Scientist: The target is aspartyl/glutamyl-tRNA(Asn/Gln) amidotransferase subunit B from ecological metagenomes, possibly just one domain: MWSTGKDAEAIVKEKGMVQISDASEITGIIDKVIADNPQSVADFKAGKEKAIGFLVGQIMKQTKGRANPEMVNKLLRERL

The starting nanobody, numbered sequentially like the target, is: EVQLVESGGGLVQAGGSLRLSCVASGITLGDYMNAWYRQPPGNERDWVATIFGGETYYADSVKGRFTVSRDNAKNTLYLQMNSLEPEDTATYYCWDAYNLIWGQGTLVTVSS

Backbone model:
Amino acid sequence: MWSTGKDAEAIVKEKGMVQISDASEITGIIDKVIADNPQSVADFKAGKEKAIGFLVGQIMKQTKGRANPEMVNKLLRERL
Amino acid sequence: EVQLVESGGGLVQAGGSLRLSCVASGITLGDYMNAWYRQPPGNERDWVATIFGGETYYADSVKGRFTVSRDNAKNTLYLQMNSLEPEDTATYYCWDAYNLIWGQGTLVTVSS
């Protein structure tokens, strides 16, 4: 994945709270939220459509709202 | 039936303040996640601020100037905007994560 590897100190100071627009930056978070919330996933797959709102909220919480919620919803539905 | 309605926008001089309101009907905002976004003229919709439970988060461009809050008794999300700058000119939208709905927007114009 990434062997960027260094000088985290210099990189950290650039800018912190920009909107995430690259799907690859949130895919790991989406997969983790799916894995950590099996009941909500099961509810959605059983037709409880609003269960996806809980999952979107967990992803947005981990990104601190920096991801576009329409993109998160689309990507989440693709991975369920 | 489910609806979010923003209000409080308008024309304001740079350095001024506005408080936006977003009243929810057909749903209860509760402790889930709500957020404010804005769309500057001719641009895409950008994230502004988020409230989730007792925690709040802000875009770097508004941190220290804007405050998001929620009054559950009035089922209303607020955005207090201070020290407004012309770059804050945009249509502001509220968003509810649980129901995946947007409001209709309220226009804020900041003149120098």

Colleague: Every structure and every shift in binding here is computed rather than measured.

Scientist: The first candidate makes the binder changes F52D in CDR2 and A97N in CDR3. Neither old residue has reliable contacts, since the starting design has no dependable pose. Gain, loss or no change?

Colleague: A predicted gain. D52 forms a salt bridge with target K61, and N97 hydrogen-bonds to the backbone of target G57. These polar anchors may settle the binder, though their contributions can't be separated. This becomes the template, the running best that we build on.

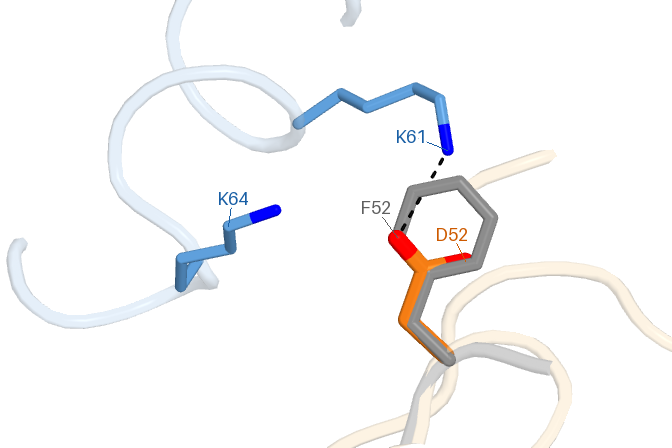
F52D near target K61 and K64, with the old side chain gray, the new one orange and target residues blue. The close-ups each come from a single predicted structure, whose polar contacts are dashed; some don't hold up in repeat predictions, and the text doesn't count them.

Scientist: Binder Y57 in CDR2 rests against target K64, and N97 has that backbone bond. Is Y57K with N97Q worth synthesizing for tighter binding?

Colleague: No, it is predicted to bind far worse, and the model can't place it reliably. Lysine puts positive charge beside K64, and glutamine may overshoot the hydrogen bond.

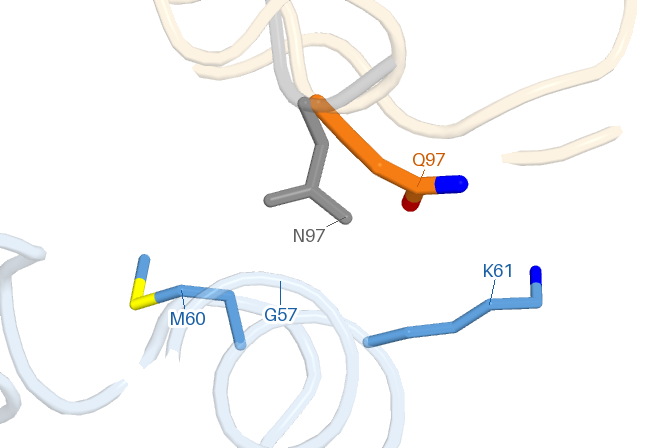
N97Q overlaid on the template's pose, near target G57, M60 and K61.

Scientist: Binder T50 in CDR2 touches target K64 and hydrogen-bonds to its backbone, while W95 in CDR3 lies against target P69. Does T50I with W95L make it stick better?

Colleague: No, predicted binding is much worse, with no trustworthy pose. Isoleucine lacks threonine's hydroxyl, and leucine lacks the flat ring that suits proline. Either could matter.

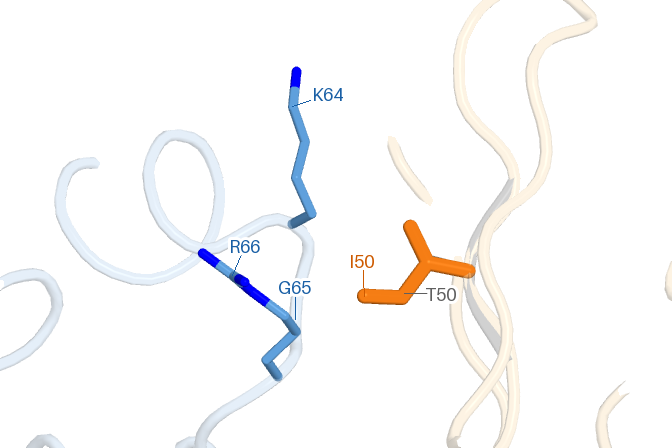
T50I overlaid on the template's pose, near target K64, G65 and R66.

Scientist: Gain, loss or no change from W95Q with L100Y? W95 meets target P69, and L100 in the binder's CDR3 touches target G53.

Colleague: A predicted loss, and the pose becomes uncertain. Glutamine may cover the proline poorly, or tyrosine may crowd the helix at G53.

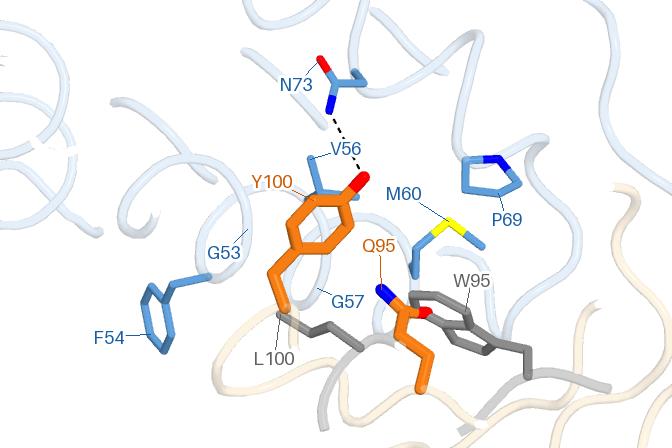
L100Y and W95Q, with target residues including G53, V56, M60 and P69.

Scientist: Is L100G worth making? It removes the side chain that touches target G53.

Colleague: Probably not; predicted binding looks about the same. G100 makes no lasting contact, which suggests leucine contributes little. The template keeps L100.

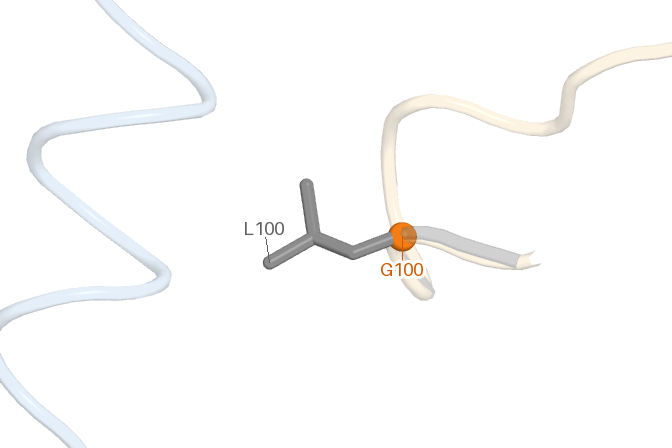
L100G, with no target residue close enough to draw.

Scientist: Do W95E and N97Q together improve binding? The old residues meet target P69 and G57, respectively.

Colleague: No, the prediction is far worse, without a settled pose. Glutamate places a charge against nonpolar proline, and glutamine again lengthens a hydrogen-bonding side chain. I can't divide the blame.

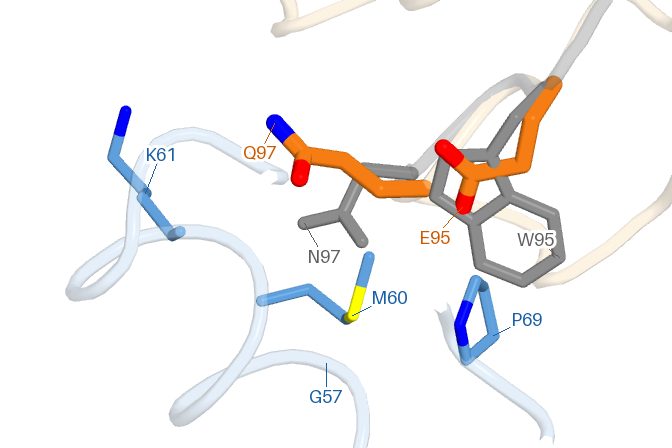
N97Q and W95E overlaid on the template's pose, near target G57, M60, K61 and P69.

Scientist: Binder T50 and Y57 both contact target K64. Gain, loss or no change from T50D with Y57F?

Colleague: A computed loss, with no reliable placement. An acid near lysine sounds attractive, but T50 bonds to the backbone, where aspartate may be a poor substitute. Tyrosine's missing hydroxyl could also matter.

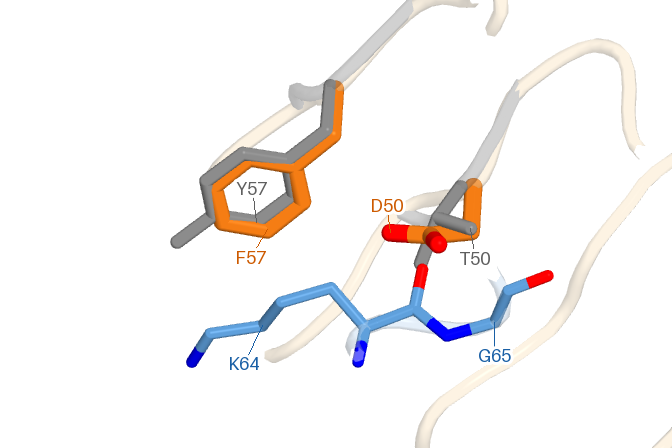
T50D and Y57F overlaid on the template's pose, near target K64 and G65.

Scientist: Is Y57R alone worth synthesizing, replacing the ring against target K64?

Colleague: No, its predicted binding is weaker, and its pose is unresolved. A ring can lie along lysine's hydrocarbon stem, whereas arginine likely fits less well and brings like charges together.

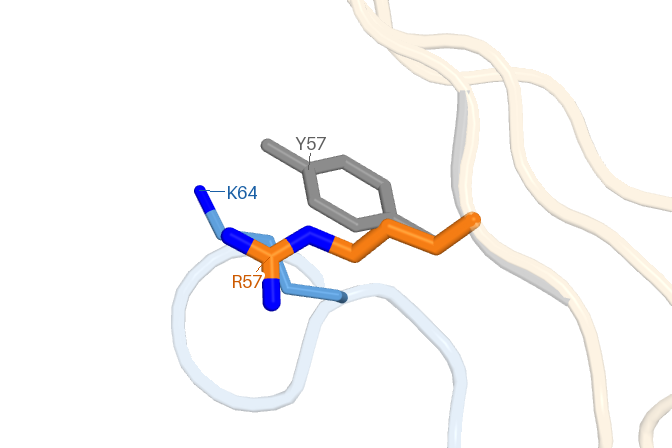
Y57R overlaid on the template's pose, beside target K64.

Scientist: Binder D52 pairs with target K61, and W95 covers target P69. Does D52N with W95R tighten binding?

Colleague: No, modelled binding drops sharply, and no clear pose emerges. Neutral asparagine can't form the salt bridge, and arginine adds charge at a nonpolar contact. Both are plausible causes.

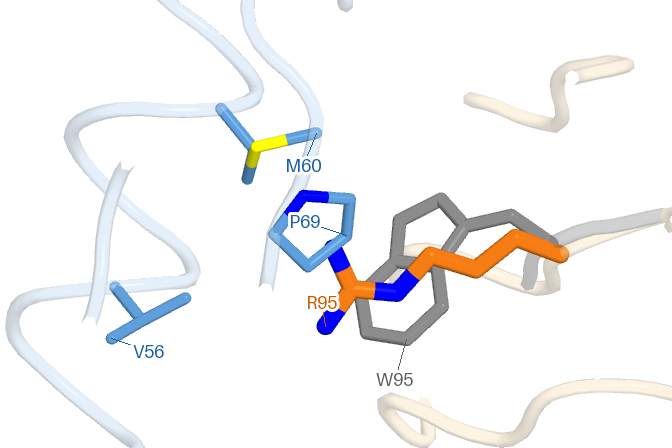
W95R overlaid on the template's pose, near target V56, M60 and P69.

Scientist: Gain, loss or no change from W95P alone, at that same P69 contact?

Colleague: A predicted loss, with the placement in doubt. This isolates position 95: the large aromatic surface probably matters, although proline could also distort the binder's backbone.

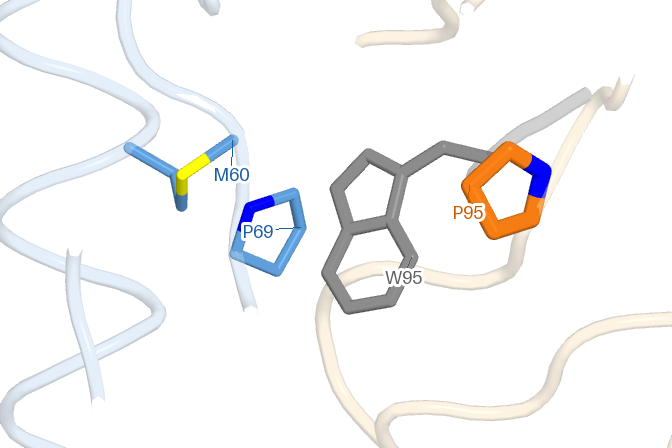
W95P overlaid on the template's pose, near target M60 and P69.

Scientist: Is Y57K with N97K worth making? The binder's Y57 touches target K64, and its N97 bonds to target G57.

Colleague: No, it is expected to bind far more weakly; the model finds no convincing arrangement. Both lysines would approach a surface already carrying K61 and K64, so repulsion may compound the lost contacts.

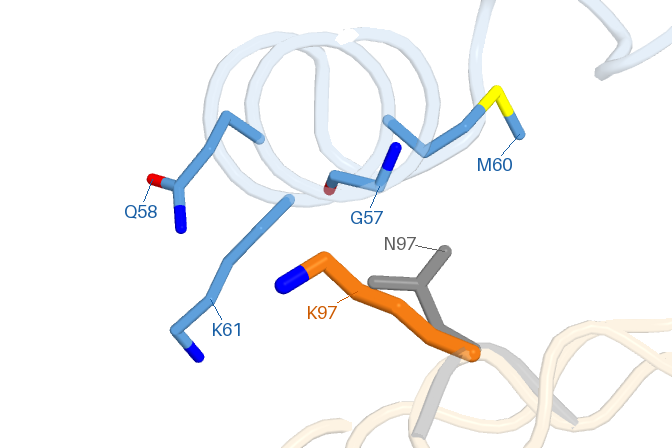
N97K overlaid on the template's pose, near target G57, Q58, M60 and K61.

Scientist: Binder M33 in CDR1 lies against target M60, K61 and K64, and T50 bonds to K64's backbone. Does M33Q with T50P help it stick?

Colleague: No, predicted binding worsens and the pose is unreliable. Glutamine is more polar than methionine, and proline has no hydroxyl to offer, so either contact may suffer.

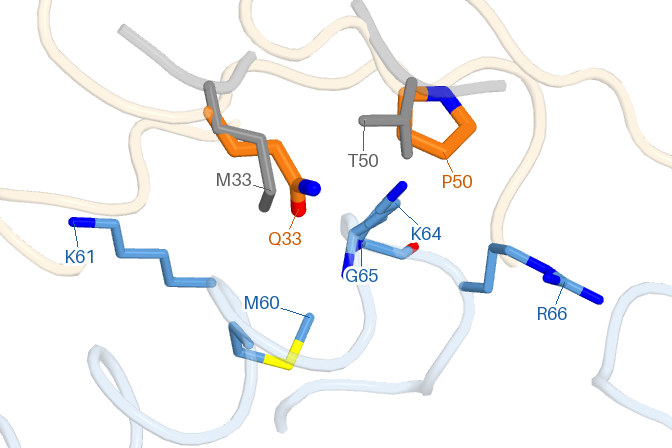
M33Q and T50P, with target M60, K61, K64, G65 and R66.

Scientist: Gain, loss or no change from Y57Q, a neutral replacement for the ring on target K64?

Colleague: A predicted loss, again without a firm pose. Added positive charge therefore can't be the whole explanation at 57; losing tyrosine itself appears costly.

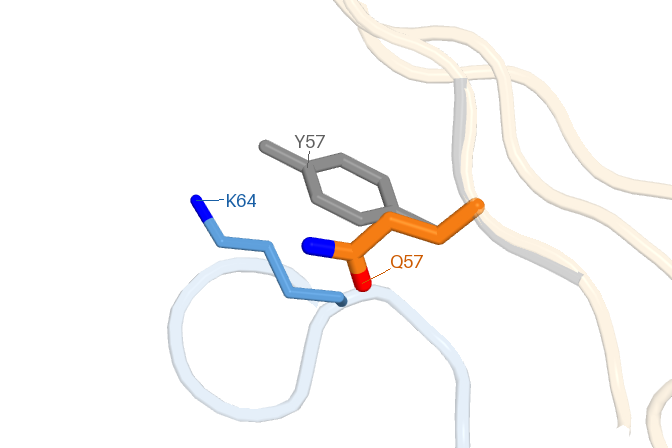
Y57Q overlaid on the template's pose, beside target K64.

Scientist: Is Y57R with N97S worth synthesizing? They replace the contacts with target K64 and G57.

Colleague: No, it is predicted to bind worse, and can't be positioned with confidence. Serine may be too short for the backbone bond, but Y57R alone already loses ground, so serine's effect is unclear.

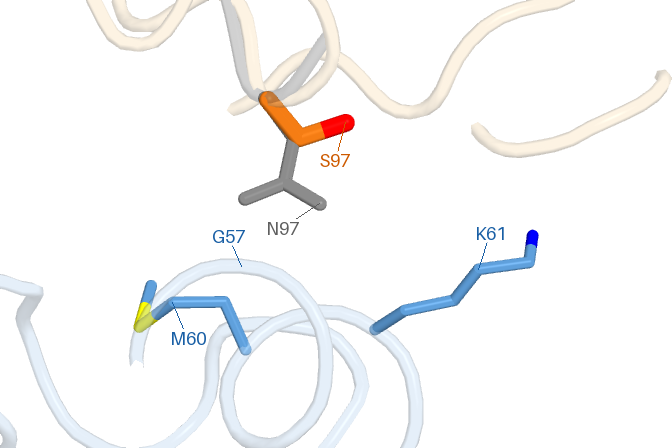
N97S overlaid on the template's pose, near target G57, M60 and K61.

Scientist: Binder Y32 in CDR1 has no consistent target contact. Does Y32F improve binding?

Colleague: No, predicted binding stays roughly where it was. F32 doesn't engage the target either, so the hydroxyl seems dispensable. The template still has only F52D and A97N.

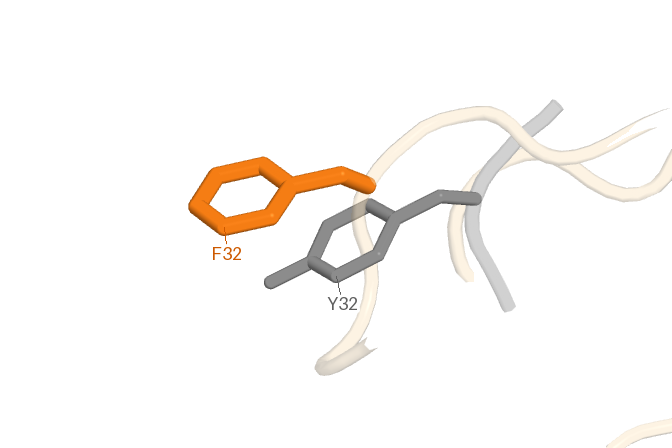
Y32F, with no target residue close enough to draw.

Scientist: Back to binder L100, against target G53. Gain, loss or no change from L100Q?

Colleague: A predicted gain, making this the template. Q100 touches target V56 as well as G53. Its longer reach may extend the contact along the helix, fitting the hint from glycine that leucine adds little.

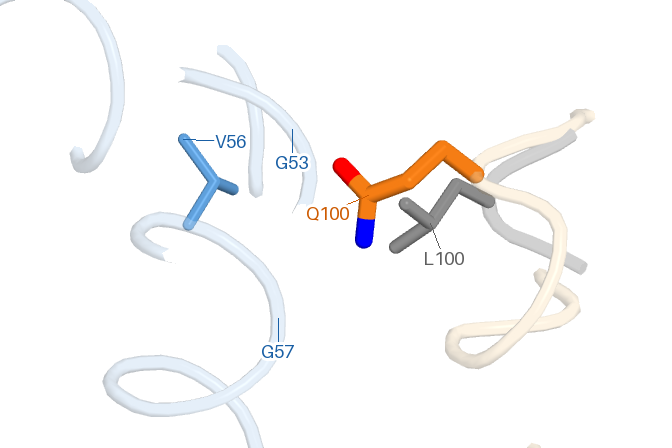
L100Q, with target G53, V56 and G57.

Scientist: In this template, N97 bonds to target G57's backbone and nestles against G57 and M60. Is reverting it with N97A worthwhile?

Colleague: No, its computed binding is far worse. A97 only grazes target G53 and G57, and the binder shifts: W95 picks up target M60, while framework Y37 loses target N68. This isolates asparagine's value, likely as an anchor to backbone that glycine leaves accessible.

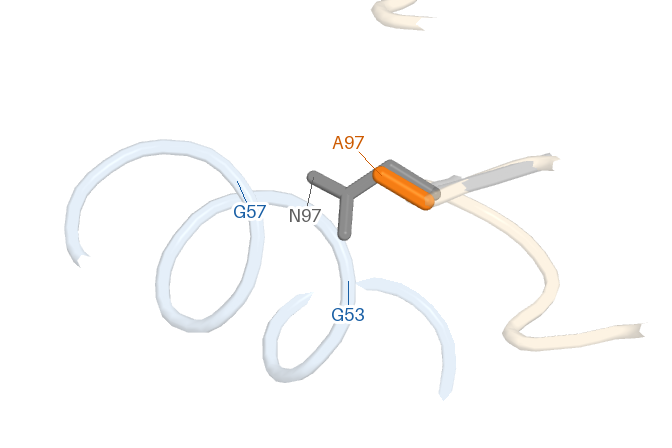
N97A, with the old binder overlaid on the new pose, near target G53 and G57.

Scientist: Neither Y58 nor A59 in the binder's CDR2 holds a steady contact. Does Y58K with A59I make it stick better?

Colleague: Yes, predicted binding improves greatly, and this becomes the template. K58 only brushes target M17, and I59 skims M17, V18 and Q19. But binder W47 and Y57 now lie against M17, and W47 gains a hydrogen bond involving backbone with target Q19. Meanwhile, binder M33 loses target K64, and Y37 loses target N68. The benefit may be indirect, with neighbors engaging the M17 loop; neither change can be credited alone.

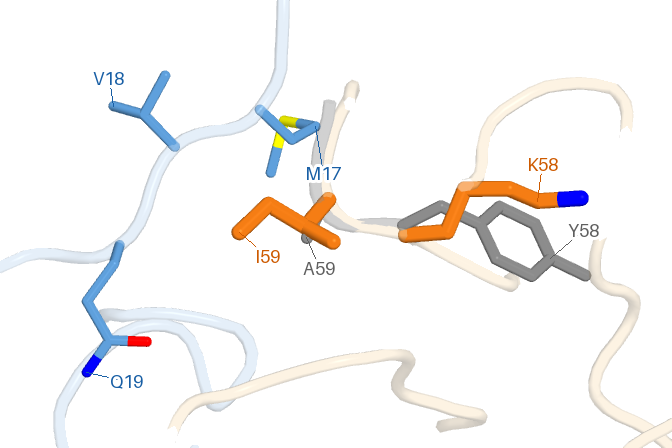
A59I and Y58K, with the old binder overlaid on the new pose, near target M17, V18 and Q19.

Scientist: Binder M33 now touches target M60 and K61. Gain, loss or no change from M33V?

Colleague: A large predicted loss. V33 keeps only K61, probably being too short to reach M60. New contacts don't compensate: binder R45 and D52 form salt bridges with target E70 and K64, respectively, and W47 leans on target Q19.

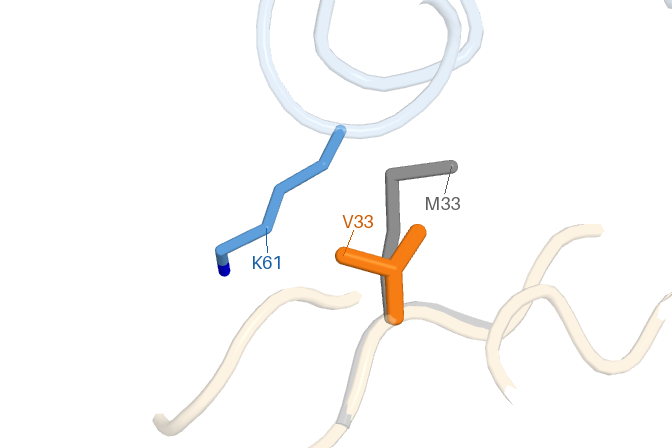
M33V, with the old binder overlaid on the new pose, beside target K61.

Scientist: Which design comes out best overall?

Colleague: The template carrying F52D, Y58K, A59I, A97N and L100Q. It is predicted to bind far better than the start, with moderate confidence in its interface: EVQLVESGGGLVQAGGSLRLSCVASGITLGDYMNAWYRQPPGNERDWVATIDGGETYKIDSVKGRFTVSRDNAKNTLYLQMNSLEPEDTATYYCWDNYNQIWGQGTLVTVSS

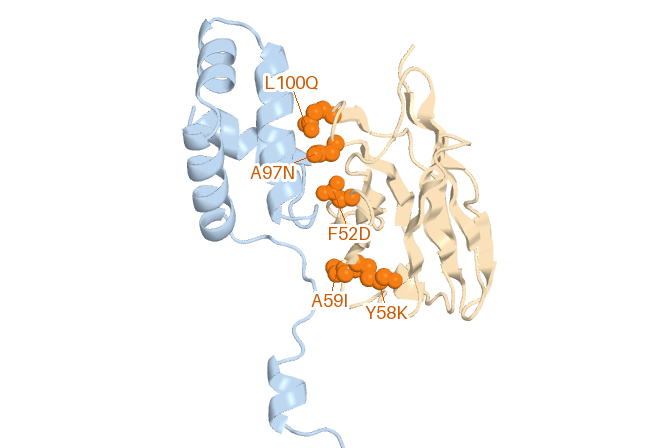
The final complex, with the target pale blue, the binder pale orange and side chains that differ from the start as orange spheres.

Scientist: So what does this target want from a binder?

Colleague: Along the target's helix from G53 to K61, the predictions favor glutamine at binder position 100, asparagine at 97 for the backbone bond, flexible methionine at 33 against M60, and aspartate at 52 opposite K61. Target K64 suits binder T50's hydroxyl and Y57's ring, while target P69 suits aromatics: binder W95, Y37 and W102. The support for T50 and D52 comes from paired changes, so it is less certain.

The predictions also favor engaging the target's M17 loop through binder W47, Y57 and D60, helped by the K58 and I59 pair. In the framework, W47 reaches target G65 and R66 too, while Y37 and R45 hydrogen-bond to target G65 and N68.

They argue against replacing W95 or Y57, shortening the side chain at 33 or 97, and probably against putting positive charge directly beside the target's K61 and K64.